Mutational analysis of a nanobody designed against At5g57860

The starting design was a 118-residue nanobody (VHH) modelled against the plant protein At5g57860. Computation alone supplied the structures and decided whether each mutation strengthened, weakened or maintained binding; nothing was measured.

Target: MAMYIRVKRMKTTYFIQCDPTETVLDVKQKLFALIEQPVNNQRLVLMSTEEVLEDSKSLADQKVENDAVVALTLKKDDNEFEDVNIAQPTDFSLS

Starting design: QVKLEESGGGLVQAGGSLRLSCAASGRSLSDYSVGWFRQTPGKERELVAAINPDGGYIHYADSVKGRFTISRDNAKSTVYLQMNSLKPEDTAVYYCAADLWNSDLIYWGPGTQVTVSS

Modelled complex:
Amino acid sequence: MAMYIRVKRMKTTYFIQCDPTETVLDVKQKLFALIEQPVNNQRLVLMSTEEVLEDSKSLADQKVENDAVVALTLKKDDNEFEDVNIAQPTDFSLS
Amino acid sequence: QVKLEESGGGLVQAGGSLRLSCAASGRSLSDYSVGWFRQTPGKERELVAAINPDGGYIHYADSVKGRFTISRDNAKSTVYLQMNSLKPEDTAVYYCAADLWNSDLIYWGPGTQVTVSS
Repeated sequence: MAMYIRVKRMKTTYFIQCDPTETVLDVKQKLFALIEQPVNNQRLVLMSTEEVLEDSKSLADQKVENDAVVALTLKKDDNEFEDVNIAQPTDFSLS
Repeated sequence: QVKLEESGGGLVQAGGSLRLSCAASGRSLSDYSVGWFRQTPGKERELVAAINPDGGYIHYADSVKGRFTISRDNAKSTVYLQMNSLKPEDTAVYYCAADLWNSDLIYWGPGTQVTVSS
């Protein structure tokens, strides 16, 4: 059963084709191929629940549904993960 | 808000080519990640190709890799899908979708029918 998720970081959305039976690790491997960040440097947060997704569990087991928004955070120089960072637009509407 | 409209669909013989366009009005697409999706009756919408705002990330479904090419022209607020070597299995309604990084809203076009005859 095909699905996609929207993985967001800063100014980018990655549309990731996947299957509910895939693990979060499988998704991170797809992201590694795209952004060249090792799986261990990636943390995924399901935005609907604000819960960190666990590598060994499937998307379905963690209630990740089609069209879900998932934040990607990367490991920083101090070995901690950045906070969820989906960039704000740089302009401010005056109208 | 961005408003999307697909064009370029139609009837084509197997082995033929079509070029789909996804044109935006209201806002430029330059800040949007754009995906092309397709849907046949009774099935879920599937991702065909995707492109990031700067073109640094491009993705294709395995079923279209080597035959389809996604590109963008930010000056014209348009994303294209060049479809070569079309097969009857490519018959579907094709949708473009635009996603702004700081929004949970995804904007869809109304879709364009592509029919590939044998």

Residues are numbered sequentially along each chain, not by an antibody scheme. The nanobody sat against the target's strands, with its framework residues Phe37 and Leu47 on target Phe15. In CDR3, Asp99 formed salt bridges with target Arg6 and Lys8, and Trp101 lay against target Met10, Lys11 and Ala87. Each trial mutated the working design, meaning the best so far, and was compared with it.

Trial 1 combined S33R/N52W/L105R. Ser33 in CDR1 had hydrogen-bonded to the backbone of target Thr13, while Asn52 in CDR2 and Leu105 in CDR3 had grazed target Thr12 and Arg6, respectively. Following these mutations, the nanobody was predicted to bind far less tightly. No reliable binding arrangement emerged. Crowding or repulsion from the target's basic residues may have contributed, but no mutation could be singled out.

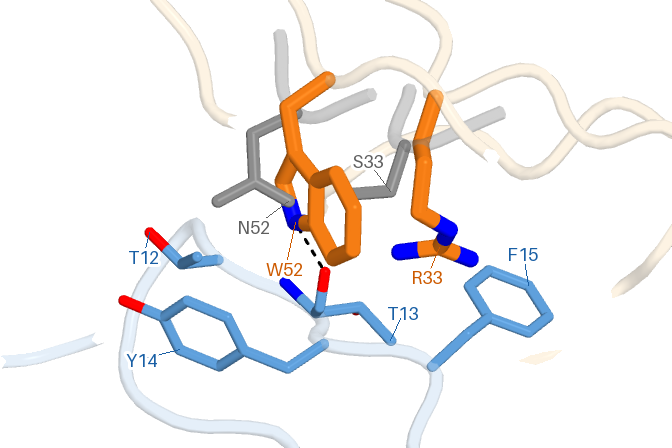
S33R and N52W near target Thr12, Thr13, Tyr14 and Phe15, with old side chains gray, new ones orange and target residues blue. In every panel, a dashed line is a polar contact in that particular model; the text counts only contacts that most of the models share.

Trial 2 introduced A50S in CDR2, where alanine had rested on target Phe15. Predicted affinity improved greatly, and the variant became the working design. Serine kept the same contact, and binder Pro53 now met target Lys11. A small shift of the loop was possible, but the contacts did not explain so large a gain.

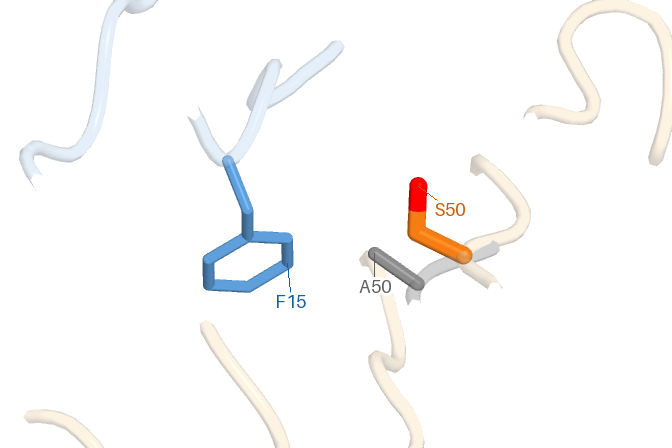
A50S beside target Phe15.

Trial 3 tested H59D at a CDR2 residue that lay against target Leu34. Carrying H59D, the nanobody was expected to attach with about equal firmness, and the working design kept histidine. Aspartate also touched Leu34, suggesting that this contact depended little on the ring or on charge.

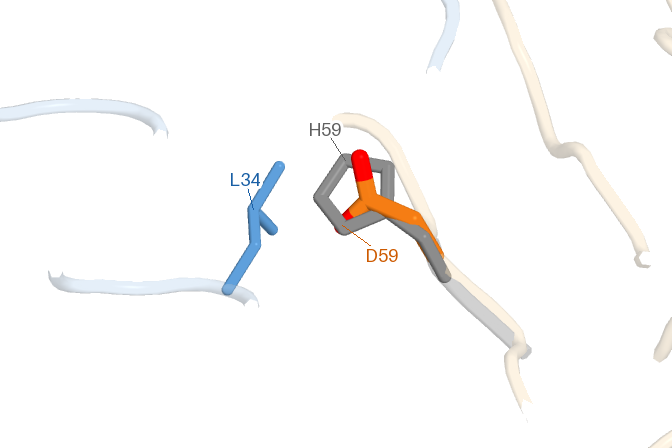
H59D beside target Leu34.

Trial 4 made I106S in CDR3, where isoleucine had contacted target Arg6 and Phe15. The variant was predicted to bind less tightly and was set aside. Serine only brushed Arg6, and binder Trp101 lost a contact with target Ile86. The short, polar side chain probably left exposed the nonpolar surface that isoleucine had covered.

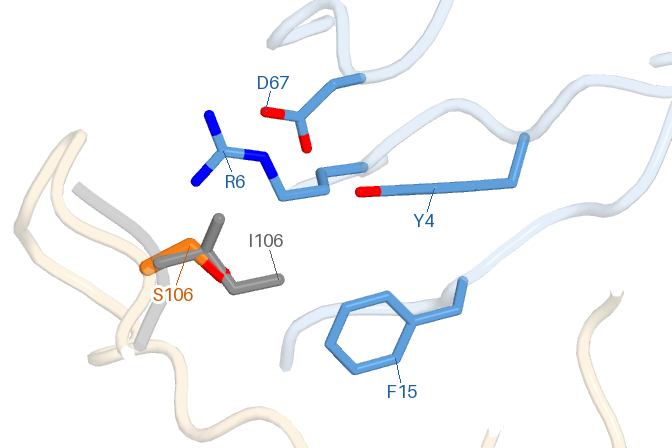
I106S with target Tyr4, Arg6, Phe15 and Asp67.

Trial 5 combined S50A/L100P/N102D. Ser50 had touched target Phe15, the Leu100 backbone had hydrogen-bonded to target Lys8, and Asn102 had skimmed target Ala87. Computed affinity fell sharply, and the set was discarded. Ala50 and Pro100 preserved their contacts, but Asp102 found no stable partner. Binder Tyr57, His59 and Trp108 also parted from target Thr12, Leu34 and Tyr4, respectively. These scattered losses suggested a shifted fit that could not be assigned to one mutation.

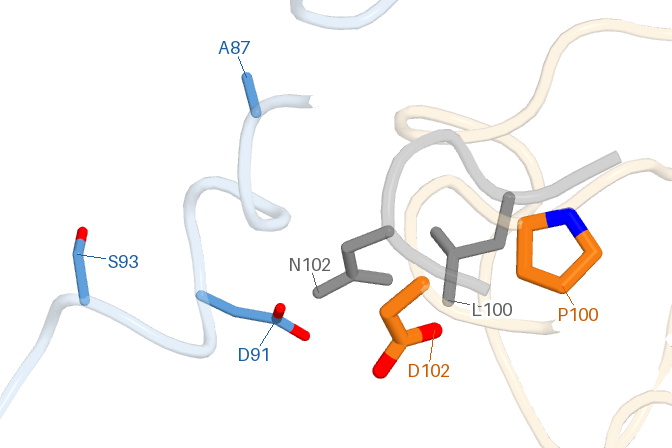
L100P and N102D with target Ala87, Asp91 and Ser93.

Trial 6 introduced S103K at a CDR3 residue whose backbone hydrogen-bonded to target Lys8. With lysine, attachment was predicted to be less firm, so serine stayed. The bond survived, but binder Tyr57 lost target Thr12 and binder Trp101 lost target Ile86. A long, positive side chain may have been awkward in a loop bound to a lysine, although no direct repulsion appeared.

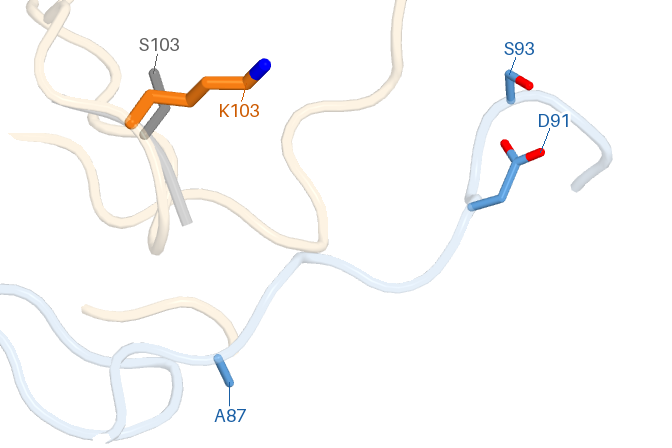
S103K with target Ala87, Asp91 and Ser93.

Trial 7 tested D104F in CDR3. Aspartate had touched target Pro89 and hydrogen-bonded through its backbone to target Arg6. Following D104F, the nanobody was predicted to bind more tightly, and this became the working design. Phenylalanine retained both interactions and also reached target Met47, Val69 and Gln88. Binder Asn102 gained a backbone-to-backbone hydrogen bond with target Ala87, and binder Leu47 settled against target Gln17, although binder Trp101 and Ile106 lost target Ile86 and Phe15, respectively. The ring probably buried a largely nonpolar patch that aspartate had left unused.

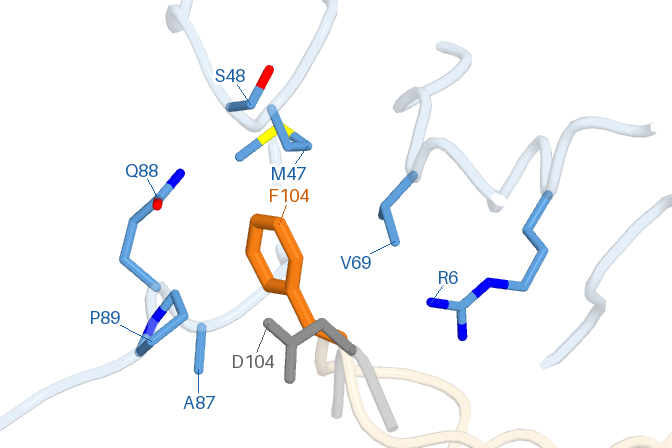
D104F among target Arg6, Met47, Val69, Gln88 and Pro89.

Trial 8 made F104H, replacing the ring that lay on target Met47, Val69, Gln88 and Pro89. Modelled affinity weakened, and phenylalanine was retained. Histidine kept the backbone bond and most of the packing but lost Val69, while binder Ile106 regained target Phe15. Its smaller, more polar ring apparently suited the patch less well.

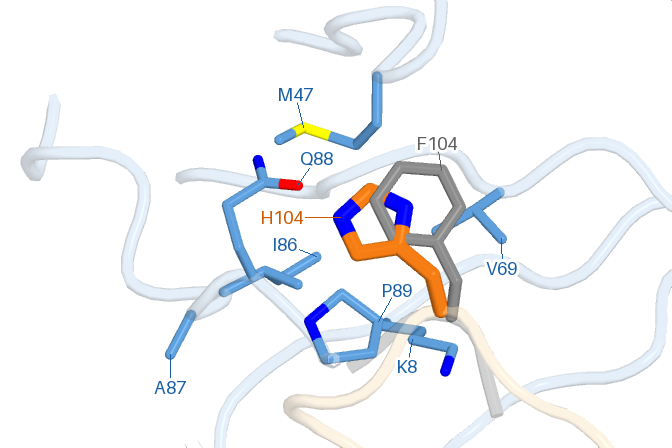
F104H among target Met47, Val69, Gln88 and Pro89.

Trial 9 combined S33T/L100Y/S103T. Ser33 had hydrogen-bonded to the backbone of target Thr13, and the backbones of Leu100 and Ser103 to target Lys8. Carrying these mutations, the nanobody was expected to attach more firmly, and all three entered the working design. The hydrogen bonds persisted, and Thr33 also packed against Thr13. Binder Asp31 formed a salt bridge with target Lys11, and binder Ile106 returned to target Phe15 as binder Asp99 left it. The added packing and charge pairing plausibly helped, but the mutations' individual contributions were unresolved.

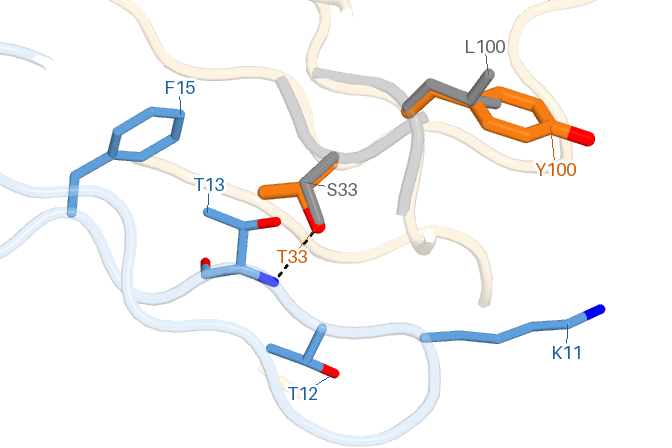
S33T and L100Y with target Lys11, Thr12, Thr13 and Phe15.

Trial 10 introduced T33F, where threonine had both touched target Thr13 and hydrogen-bonded to its backbone. The variant was predicted to bind much less tightly and was dropped. Phenylalanine lay against target Thr12 and Thr13 but had no hydroxyl for the bond. Binder Asn52 lost its hydrogen bond and packing with Thr12, and the Asp31 salt bridge disappeared. Despite new contacts elsewhere, the ring seemed to disrupt a close polar fit.

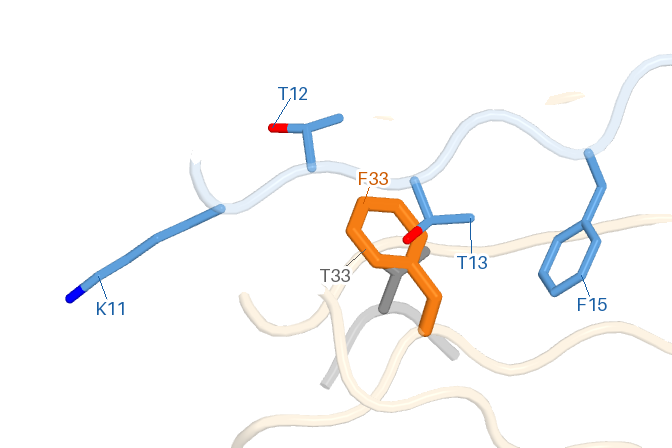
T33F with target Lys11, Thr12, Thr13 and Phe15.

Trial 11 tested N102F at the CDR3 residue paired, backbone to backbone, with target Ala87. Predicted affinity dropped steeply, so asparagine stayed. Phenylalanine kept the bond and added packing on Ala87, but binder Asp31 separated from target Lys11. That distant loss may have mattered, since the local contacts did not account for the decline.

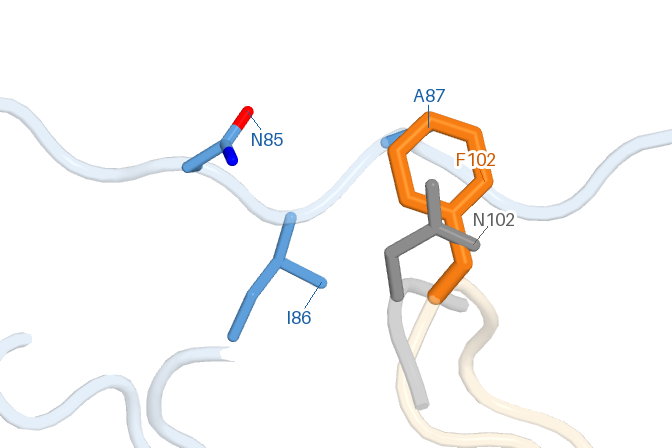
N102F beside target Asn85, Ile86 and Ala87.

Trial 12 made F104P at the residue covering target Met47, Val69, Gln88 and Pro89. With proline, the nanobody was expected to attach less firmly, and the mutation was not adopted. The backbone bond to target Arg6 remained, but packing shrank to Pro89 and the Asp31 salt bridge was lost. Proline was probably too compact to span the patch.

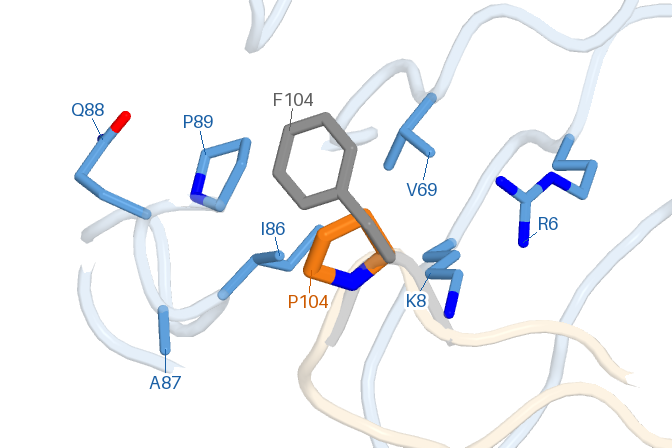
F104P with target Arg6, Val69, Gln88 and Pro89.

Trial 13 introduced S50L, where serine had rested on target Phe15. Following S50L, binding was predicted to be far weaker, and serine was kept. Leucine still touched Phe15, but binder Leu47 lost its packing on both Phe15 and target Gln17. The larger side chain likely wedged the neighbouring framework away from the target.

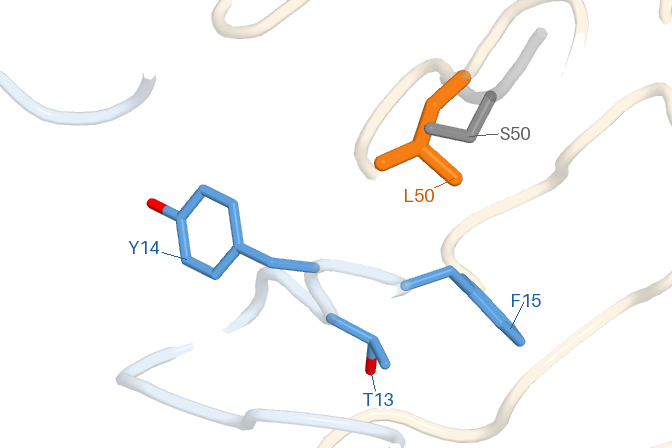
S50L with target Thr13, Tyr14 and Phe15.

Trial 14 tested P53R at a CDR2 residue lying against target Lys11. Computed affinity was greatly reduced, and proline remained. Arginine still touched Lys11 but brought a positive charge close to it. The Asp31 salt bridge vanished, as did the Asn52 hydrogen bond and Tyr57 contact with target Thr12. Repulsion, perhaps together with the loss of proline's rigidity, probably unsettled the loop.

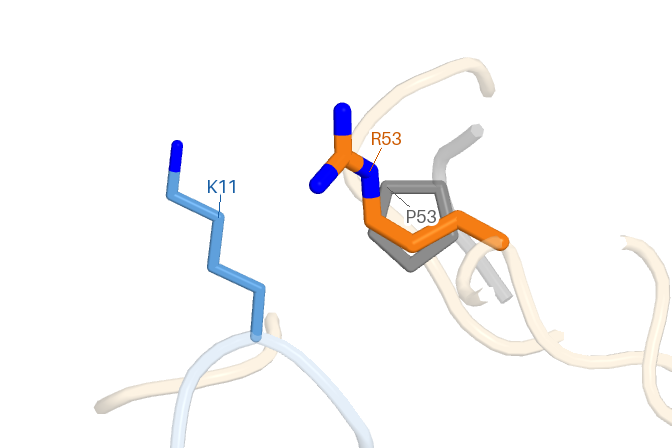
P53R beside target Lys11.

Trial 15 combined S50R/N52L/D99I. Ser50 had touched target Phe15, Asn52 had hydrogen-bonded to target Thr12, and Asp99 had engaged target Arg6, Lys8 and Thr13. Carrying this set, the nanobody was predicted to attach far less firmly, and the working design stood. The complex could not be modelled with confidence. Bulk at position 50 and the removal of polar partners were both plausible causes, but could not be separated.

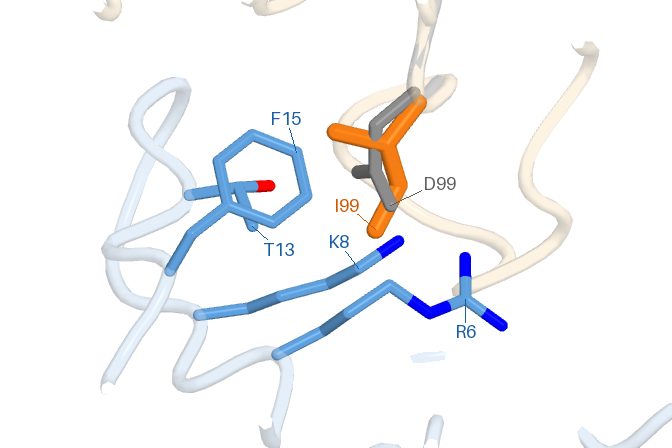
D99I with target Arg6, Lys8, Thr13 and Phe15, the variant laid onto the earlier design's pose.

Trial 16 made S50A alone, restoring the original residue against target Phe15. The variant was predicted to bind about as tightly as the working design, which kept serine. Alanine made the same contact. Small size therefore seemed to matter more than the hydroxyl, and the large gain in trial 2 may have depended on the earlier sequence context.

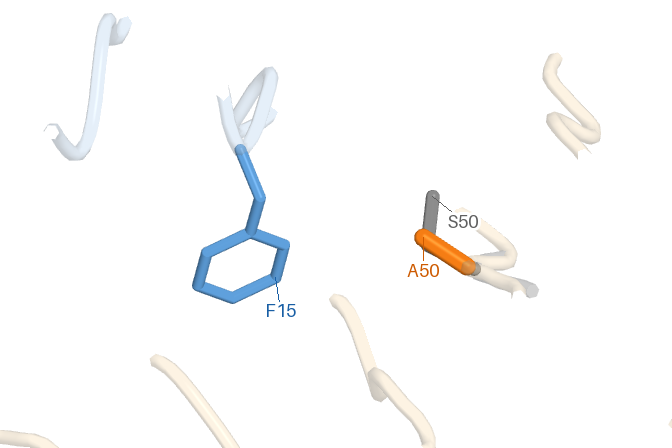
S50A beside target Phe15.

Trial 17 introduced Y57L in CDR2, where tyrosine had spanned target Thr12 and Tyr14. Predicted affinity declined, and tyrosine was retained. Leucine reached only Tyr14, and the Asp31 salt bridge was lost, although binder Thr33 and Phe104 picked up target Phe15 and Ile86, respectively. The broad aromatic ring probably covered this strand better.

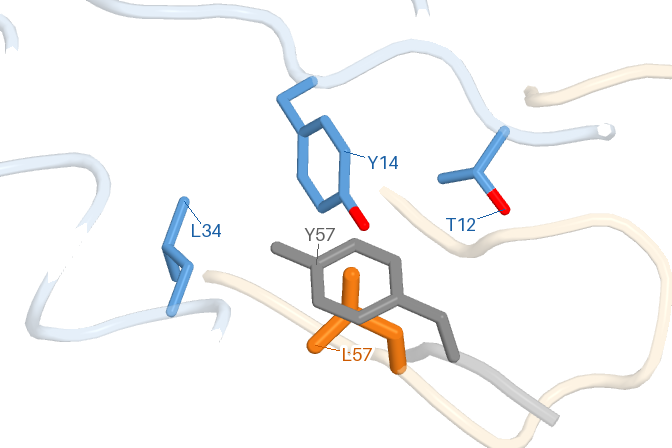
Y57L with target Thr12, Tyr14 and Leu34.

Trial 18 combined G35R/T103N/F104V. Gly35 in CDR1 had grazed target Phe15, the Thr103 backbone had bonded to target Lys8, and Phe104 had covered the patch around target Val69. Modelled attachment was much less firm, and the set was rejected. No dependable docking position was found. Arginine may have lacked room and valine may have lacked reach, but no mutation was tested alone.

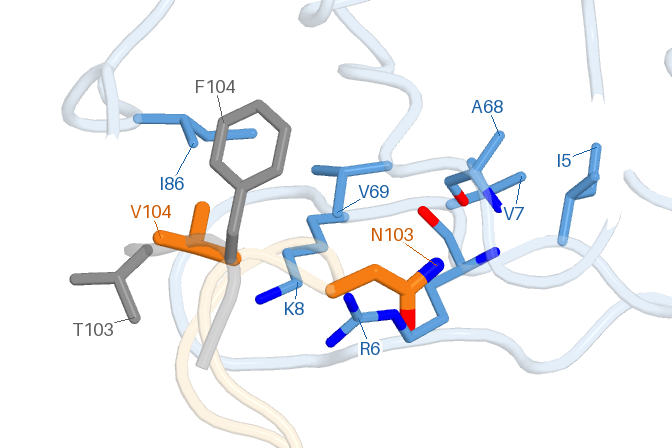
F104V and T103N with target Arg6, Lys8, Val69 and Ile86, the variant laid onto the earlier design's pose.

Trial 19 tested D31S at the CDR1 residue that formed the salt bridge with target Lys11. Following D31S, the nanobody was predicted to bind far less tightly, so aspartate stayed. Serine made no lasting target contact. Binder Asp99 and Trp108 gained contacts with target Phe15 and Tyr4, respectively, but these apparently did not replace the charge pair.

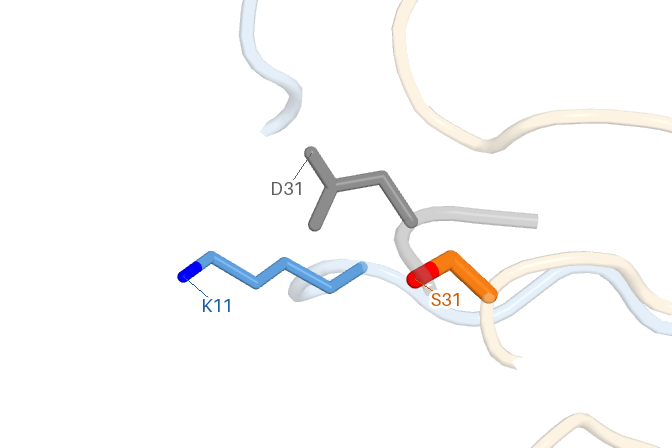
D31S beside target Lys11.

The best design overall was the one from trial 9, carrying S33T/A50S/L100Y/S103T/D104F relative to the start. It was predicted to bind far more tightly than the starting design, and its interface was modelled with confidence.

Final design: QVKLEESGGGLVQAGGSLRLSCAASGRSLSDYTVGWFRQTPGKERELVASINPDGGYIHYADSVKGRFTISRDNAKSTVYLQMNSLKPEDTAVYYCAADYWNTFLIYWGPGTQVTVSS

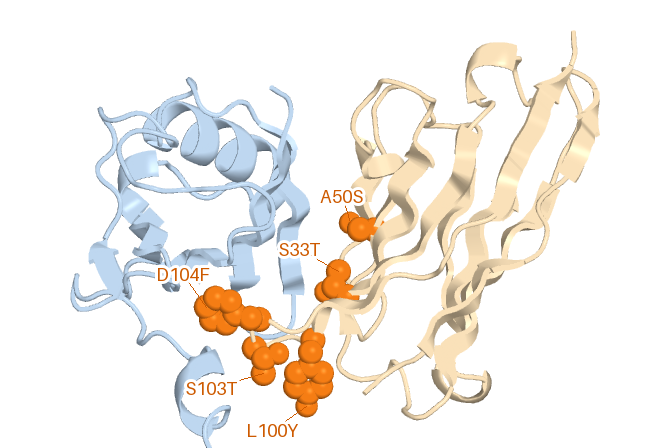
The whole final complex, with the target pale blue, the binder pale orange and side chains that differ from the start as orange spheres.

The predictions favored a binder that met the target's basic residues with acidic ones: Asp31 against target Lys11, and Asp99, never mutated alone, against target Arg6 and Lys8. Along the target strand from Thr12 to Phe15, they favored a small hydroxyl-bearing residue at binder position 33, serine or alanine at 50 and tyrosine at 57, with Asn52 bonding to Thr12. In CDR3, they favored a large nonpolar ring at 104 over target Met47, Val69 and Pro89, and a hydrophobic residue at 106, alongside backbone hydrogen bonds to target Arg6, Lys8 and Ala87. They disfavored bulky residues at binder positions 33 and 50, phenylalanine at 102, positive charge at 53 or 103, and smaller or more polar replacements at 104 and 106.